The target was the iron-sulfur cluster assembly protein CyaY from Serratia proteamaculans.

Target sequence: MNDSEFHQLADQLMLNIEETLDDFDGDADIDYETNGGVMTLSFENGTKIVINRQEPLHQVWLATKTGGYHFNYRDGVWLCDRSDRAFYPLLSEAASAQAGEEVKFA

Starting nanobody, numbered sequentially along the chain: EVQLVESGGGLVQPGGSLRLSCAASGFRFNRRVAIHWVRRAPGKGEELVARFDLRDGTTYYADSVKGRFTISADISKNTAYLQMNSLRVEDTAVYYCARGFTRRRDGQYHYNIDHWGQGTLVTVSS

Folding the sequences together gives this model.
């Protein structure tokens, strides 16, 4: 993967998260803001989720209330480098726990 | 299905008033939503008339309508309004309600319109 390919894939990941939250029709109030390649989701209970693109490593990093994860893009899927967990299911699990209701990313 | 349904248009004399309503369904008014009123007059293309940002109640008005039009929203009714006073012949247009989402990037707000109503005709004529 070259830098241009990573940039496009990471842009698409960030856009997908934004569109999902824009269309979210649940009761939870989830704010998001992006600054310099770092997206922060803020939940009503004061907790946050941070999604950070690591351009030199071609990775997306995810920090949740319960842990931090580093993802590589392999065969069409963002996979955690330590556990092989997929990004969107993991983000869904963390966001759902922190929102107190189901929040599904795919 | 996301829908925006405008009502309250009609024929009014110059100096008159109308109140437009925009009833939303298929989504809930939330802090990320901004409701827009856009008008299209013959020969002028589209003009953003007013915007109501549900996050904090911030409003925008085109210079052509400032002091005459007031945008508002009732979250409990999932409905936005445009109160139009001191109407002029130049206000004759089809008025569209539109939904956008507010995004924050690098400290700035960006408004992205993704759904439009079918419009309601306002005619200001003697």
């Amino acid at each position: 993967m070259n830098d241009s390919e990573f940039h496009q894939l990471a842009d698409q990941l960030m856009l997908n998260i934004e569109e999902t939250l824009d269309d979210f029709d649940g009761d939870a109030d989830i704010d998001y803001e992006t600054n310099g390649g770092v997206m922060t989701l803020s939940f009503e209970n004061g907790t946050k989720i941070v999604i950070n693109r690591q351009e030199p490593l071609h990775q997306v990093w995810l920090a949740t209330k319960t842990g931090g994860y580093h993802f590589n893009y392999r065969d069409g899927v963002w996979l955690c480098d330590r556990s092989d967990r997929a990004f969107y299911p993991l983000l869904s699990e963390a966001a759902s726990a922190q929102a107190g209701e189901e929040v599904k990313f795919a | 299905e996301v829908q925006l349904v405008e009502s309250g248009g009609g024929l009014v004399q110059p100096g008159g008033s109308l109140r437009l309503s925009c009833a939303a369904s298929g989504f809930r008014f939330n802090r990320r939503v901004a409701i827009h009123w856009v008008r299209r007059a013959p020969g002028k293309g589209e003009e953003l008339v007013a915007r109501f940002d549900l996050r904090d109640g911030t409003t925008y008005y085109a210079d052509s309508v400032k002091g005459r039009f007031t945008i508002s929203a009732d979250i409990s009714k999932n409905t936005a309004y445009l109160q139009m006073n001191s109407l002029r012949v130049e206000d004759t247009a089809v008025y569209y309600c539109a939904r956008g989402f507010t995004r924050r990037r690098d400290g700035q707000y960006h408004y992205n319109i993704d759904h439009w109503g079918q419009g309601t005709l306002v005619t200001v004529s003697s």

All structures and outcomes described here were computed, and none was confirmed by experiment.

## Design 1

Introducing R32M+F101N+R104W+D106N into the starting nanobody, the first template, sharply lowered its predicted affinity. In the template, Arg32 had rested against target Tyr32 and Phe101 against target Asp22. Binder Arg104 had formed a salt bridge with target Glu33, while binder Asp106 hydrogen-bonded along target Thr34 to Gly36. No reliable pose emerged. Removing two positive charges opposite an acidic surface was plausibly costly, but no replacement could be singled out.

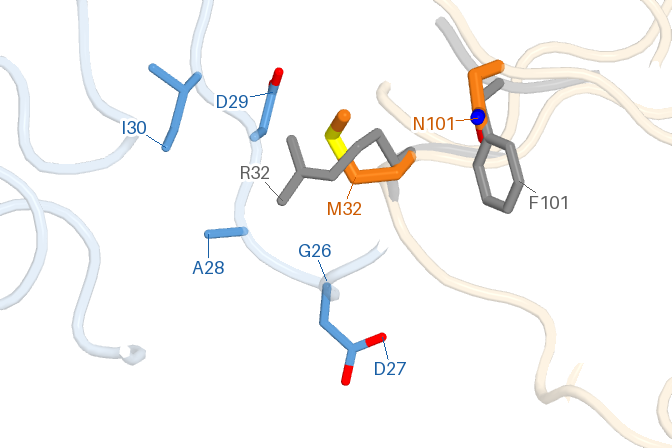
R32M and F101N near target Gly26 to Ile30, with the old binder laid onto the new pose, old side chains gray, new ones orange and target residues blue. Each close-up shows one of several predicted models, with close polar atoms joined by dashes; a bond that most other predictions lack is treated as absent in the text.

## Design 2

The predicted effect of R55Y+R105Y was neither stronger nor weaker binding, and the template was retained. In CDR3, Tyr105 exchanged the arginine's salt bridge to target Glu18 for a hydrogen bond and lay against target Thr34. In CDR2, Tyr55 grazed target Asp31. Other contacts shifted both ways, so gains may have offset losses.

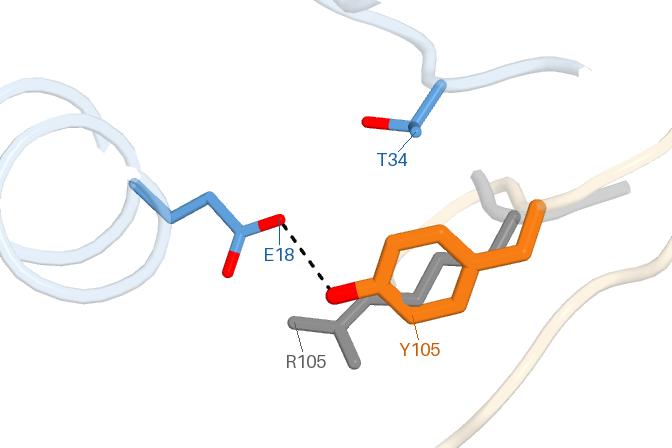
R105Y beside target Glu18 and Thr34.

## Design 3

According to the prediction, R32N+T102I made the binder worse at holding the target. Arg32 in CDR1 had hydrogen-bonded to the backbone of target Ile30 and leaned on target Tyr32, which binder Thr102 only brushed. The new pose was too uncertain to show which replacement mattered.

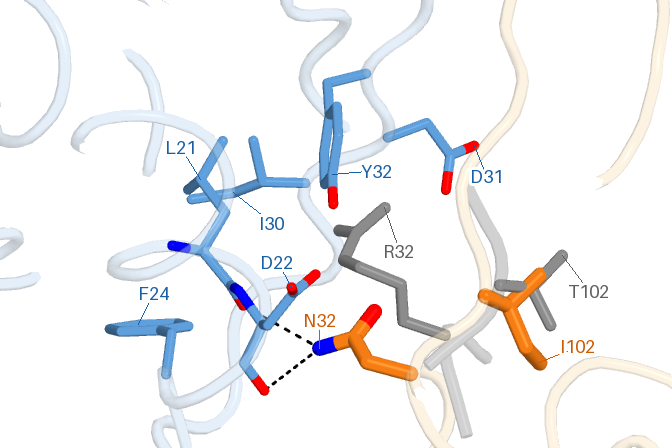
R32N and T102I with target Leu21, Asp22, Phe24 and Ile30 to Tyr32.

## Design 4

Introducing F101Y+R103L+R105N+G107N into CDR3 greatly reduced the computed affinity. Binder Arg103 had bridged target Glu18 and Asp22, and binder Arg105 had also paired with Glu18. Neither leucine nor asparagine can form such salt bridges, a likely source of the loss, although four replacements and an unreliable pose left the cause open.

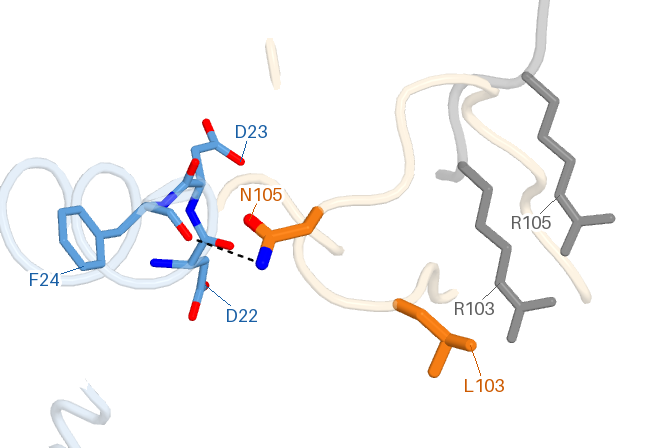
R105N and R103L near target Asp22 to Phe24, with the old binder laid onto the new pose.

## Design 5

The expected effect of R32D+D106Y was weaker binding. Binder position 32 became acidic where arginine had donated a hydrogen bond to the target backbone, and a bulky ring replaced binder Asp106, which had bonded to target Thr34 to Gly36. Repulsion or crowding could have contributed, but there was no dependable structure to inspect.

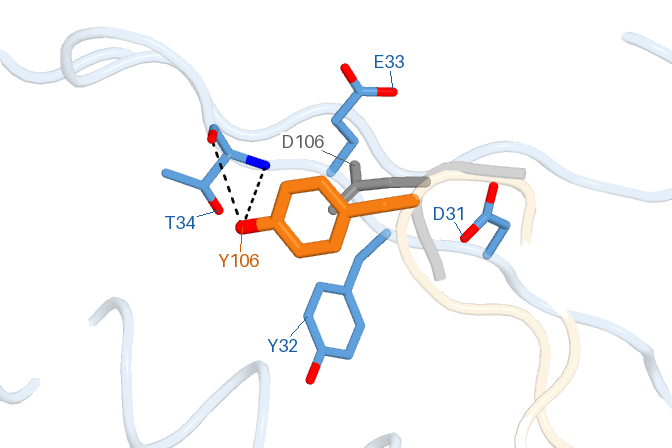
D106Y near target Asp31 to Thr34, with the old binder laid onto the new pose.

## Design 6

According to the prediction, T102I+R105N left the binder much worse at holding the target. Binder Thr102 had made only marginal contact, whereas Arg105 had paired with target Glu18. A short, neutral asparagine may have failed to reach that carboxylate, though the uncertain pose could not confirm this.

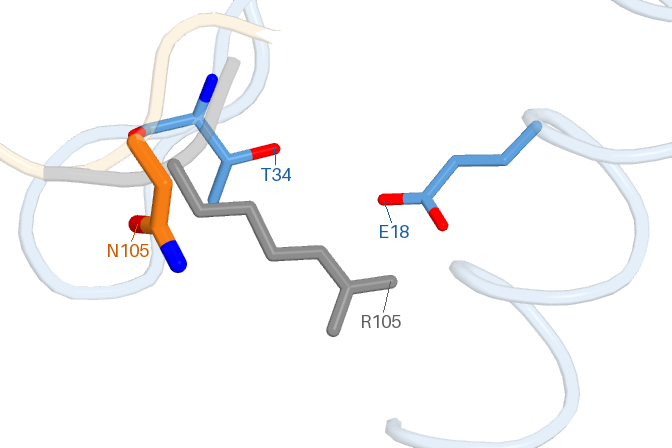
R105N beside target Glu18 and Thr34.

## Design 7

Introducing N30K+R32N+R55Y+R105Y raised the predicted affinity, and this design became the template. Binder Lys30 hydrogen-bonded to the backbone of target Phe24, which asparagine had merely skimmed. Binder Asn32 gave up the arginine's contacts with target Ile30 and Tyr32 for a hydrogen bond to target Asp22. The tyrosines sat much as in design 2, and binder Arg104 gained bonds to target Asp31 and the Tyr32 backbone.

Since the tyrosine pair alone had been neutral, the gain appeared to require one or both CDR1 replacements. R32N had also been part of the lower-ranked design 3, a reminder that a combination says little about each member.

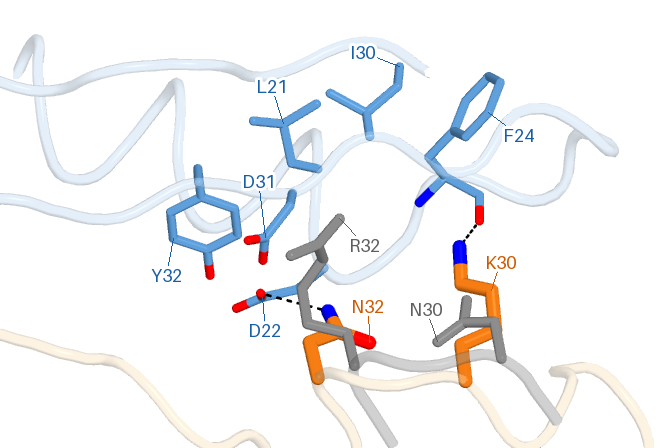
R32N and N30K with target Leu21, Asp22, Phe24 and Ile30 to Tyr32.

## Design 8

With R28K+T58S, expected binding stayed about level, and the template was kept. Binder position 28 traded a hydrogen bond to the backbone of target Gly26 for a salt bridge with target Asp27, apparently an even exchange. Position 58 in CDR2 made no lasting contact in either form.

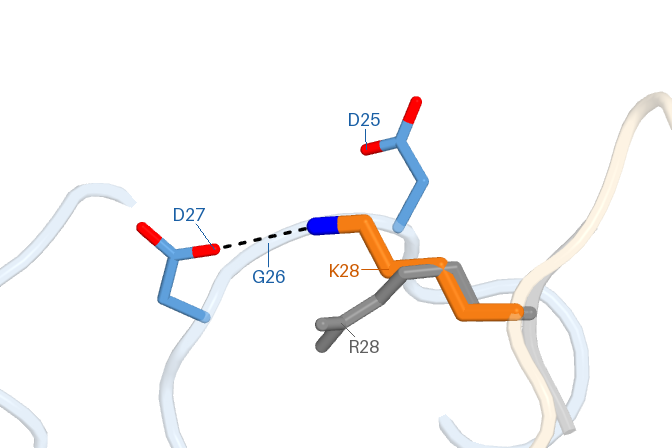
R28K beside target Asp25, Gly26 and Asp27.

## Design 9

According to the prediction, T102I+N112Y made the binder better at holding the target, and both replacements entered the template. The contacts did not explain the gain: binder Ile102 brushed target Tyr32 as threonine had, and binder position 112 remained without a steady partner. An effect on the shape of CDR3 was possible.

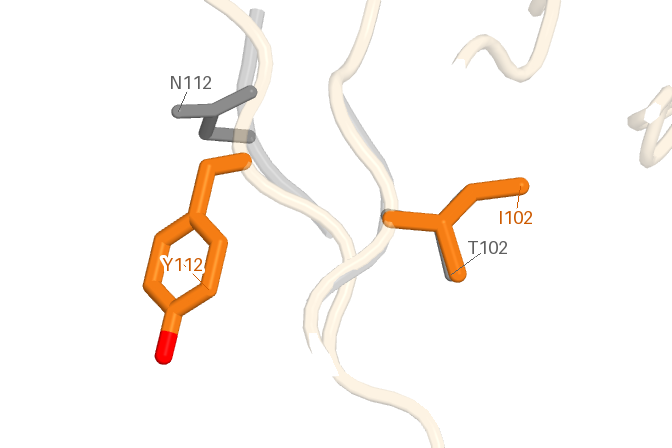
T102I and N112Y, with no target residue close enough to be drawn.

## Design 10

Introducing K30N+R104Y cut the modelled affinity steeply and left no credible pose. Binder Lys30 had bonded to the backbone of target Phe24. Binder Arg104 had paired with target Asp31 and Glu33 and hydrogen-bonded to the backbone of the same strand. Tyrosine cannot balance two carboxylates, which made it a reasonable suspect, although the lysine's charge was lost at the same time.

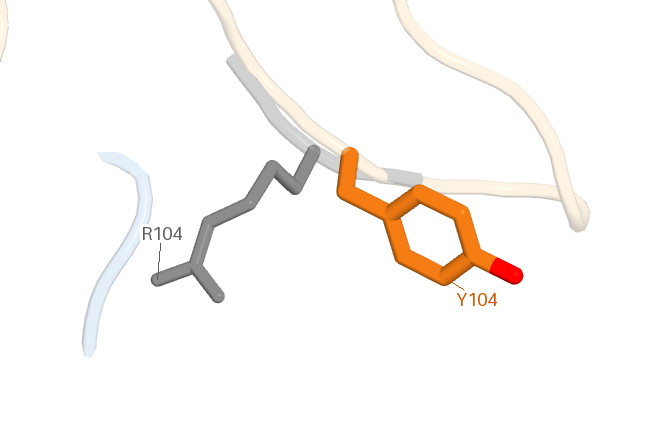
R104Y, with the old binder laid onto the new pose and no target residue close enough to be drawn.

## Design 11

The predicted effect of N32Y+R99H+Y105S+D106Q was far weaker binding. Binder Asn32 and Arg99 had touched the target only lightly, while Tyr105 had covered target Glu18 and Thr34, and Asp106 had bonded to the end of the target strand. Loss of the ring or disturbance of those bonds might have been responsible, but the binder could not be placed reliably.

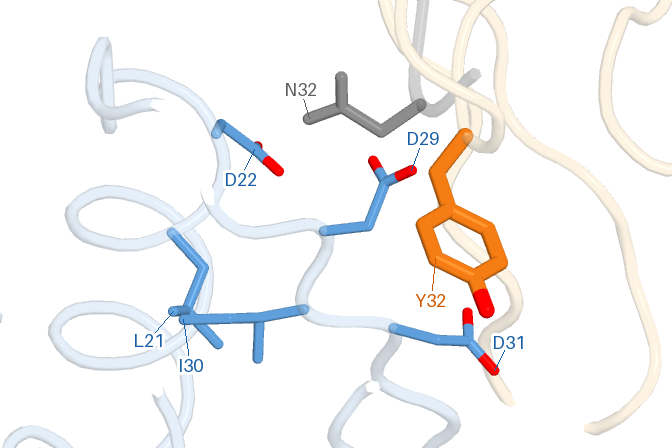
N32Y with target Leu21, Asp22 and Asp29 to Asp31.

## Design 12

According to the prediction, F101K+I102Q+R103V+Y105R greatly loosened the binder's hold. The replacements removed the ring lying on target Asp22 and the arginine linking target Glu18 and Asp22, and the pose became uncertain. Arginine had been acceptable at binder position 105 earlier, so suspicion fell on positions 101 to 103.

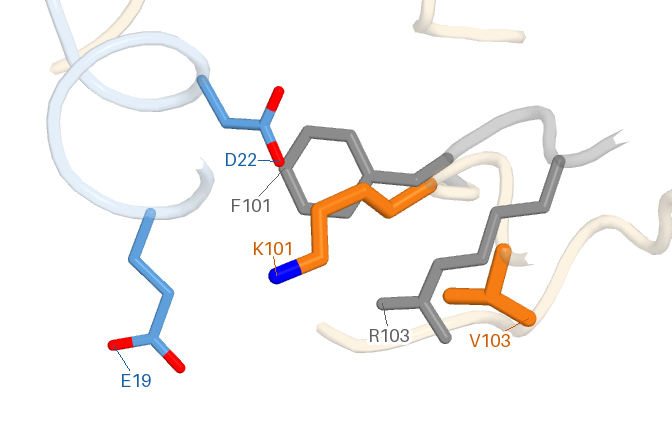
R103V and F101K near target Glu19 and Asp22, with the old binder laid onto the new pose.

## Design 13

Introducing R28K alone kept the predicted affinity about the same, and it was not adopted. Binder Arg28 had no steady partner in this template, whereas lysine reached target Asp27. A salt bridge to a surface loop may earn little once both charges have shed water.

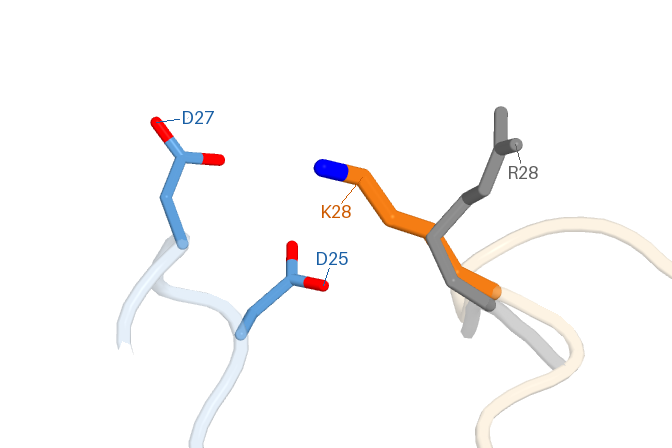
R28K beside target Asp25 and Asp27.

## Design 14

F101S+Y105H was expected to weaken binding. Binder Ser101 hydrogen-bonded to target Asp22 where phenylalanine had packed. Binder His105 kept the hydrogen bond to target Glu18 and the contact with target Thr34, but no longer lay against the glutamate. CDR1 gained some contacts while its Arg31 lost a salt bridge to target Asp29. The result suggested that hydrogen bonds did not make up for the packing of the larger rings, even against acidic residues.

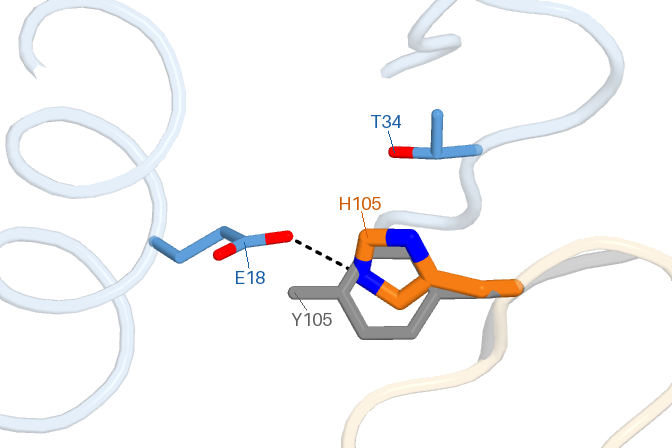
Y105H beside target Glu18 and Thr34.

## Design 15

According to the prediction, D53N made the binder far better at holding the target, and it joined the template. Neither residue at this CDR2 position contacted the target steadily, but nearby binder Tyr55 gained a hydrogen bond to target Asp31. Asparagine keeps the size of aspartate without its charge, so reduced repulsion from the acidic target was a plausible explanation.

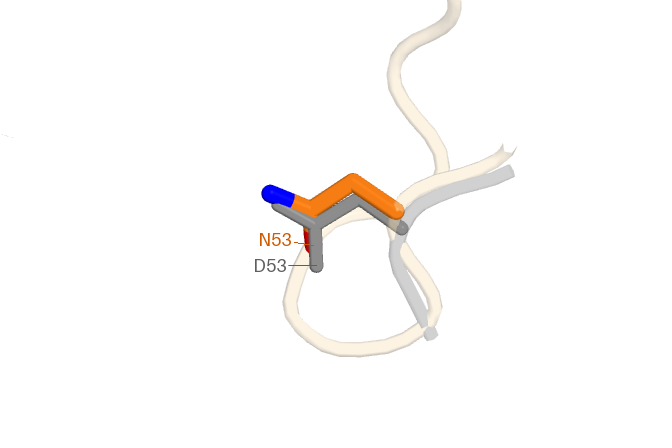
D53N, with no target residue close enough to be drawn.

## Design 16

Introducing R28K into the new template left its computed affinity essentially unchanged, and arginine stayed. Binder Arg28 had hydrogen-bonded to the backbone of target Gly26, while lysine found no lasting partner. That bond therefore seemed dispensable.

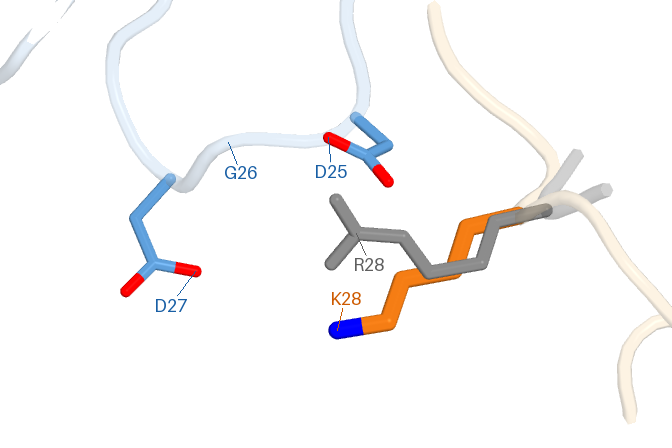
R28K with target Asp25, Gly26 and Asp27.

## Design 17

The computed effect of R28K+Y109N+H110Y+D114S was much weaker binding. Binder position 28 switched from target Gly26 to Asp27, but R28K alone had been neutral, which pointed to CDR3. Those three positions had no steady target contact before or after. Binder Arg31 and Tyr55 each lost an interaction with target Asp31 while other bonds formed, so the contacts gave no clear explanation; altered support of the loop was one possibility.

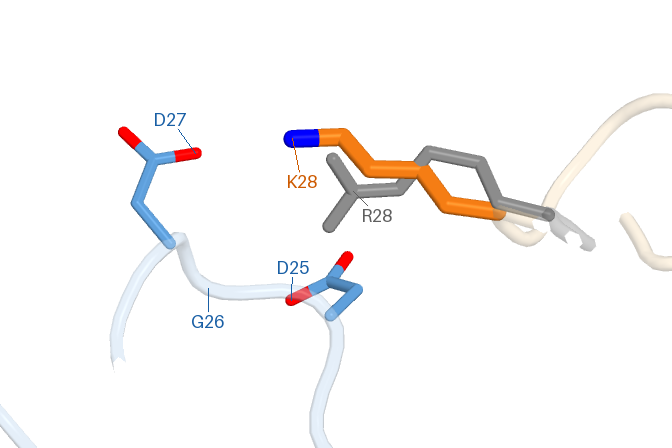
R28K near target Asp25, Gly26 and Asp27.

## The resulting binder

The best overall was design 15, which carried N30K+R32N+D53N+R55Y+T102I+R105Y+N112Y. It was predicted to bind far better than the starting nanobody, with a confidently modelled interface.

Final sequence: EVQLVESGGGLVQPGGSLRLSCAASGFRFKRNVAIHWVRRAPGKGEELVARFNLYDGTTYYADSVKGRFTISADISKNTAYLQMNSLRVEDTAVYYCARGFIRRYDGQYHYYIDHWGQGTLVTVSS

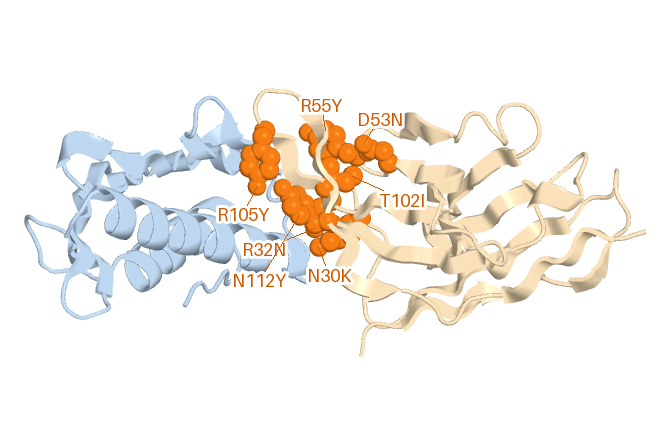
The final complex, with the target pale blue, the binder pale orange and side chains that differ from the start as orange spheres.

The predictions favored a binder that met the target's acidic helix and strand with positive charge and aromatic rings. In CDR3, this meant Arg103 for target Glu18 and Asp22, Arg104 for target Asp31 and Glu33, Phe101 against target Asp22, and Tyr105 against target Glu18 and Thr34, although arginine also served at 105. Binder Arg104 and Asp106 added backbone pairing with target Thr34. Around this core, binder Lys30, Asn32 and Tyr55 supplied hydrogen bonds, and Arg31 paired with target Asp29. Binder position 28 accepted either arginine or lysine.

The clearest single preference was for neutral asparagine over aspartate at binder position 53, outside direct contact. The predictions disfavored combinations that removed Arg103 or Arg104, put smaller polar residues at 101 or 105, replaced Asp106, or altered the noncontacting CDR3 positions 109, 110 and 114 together.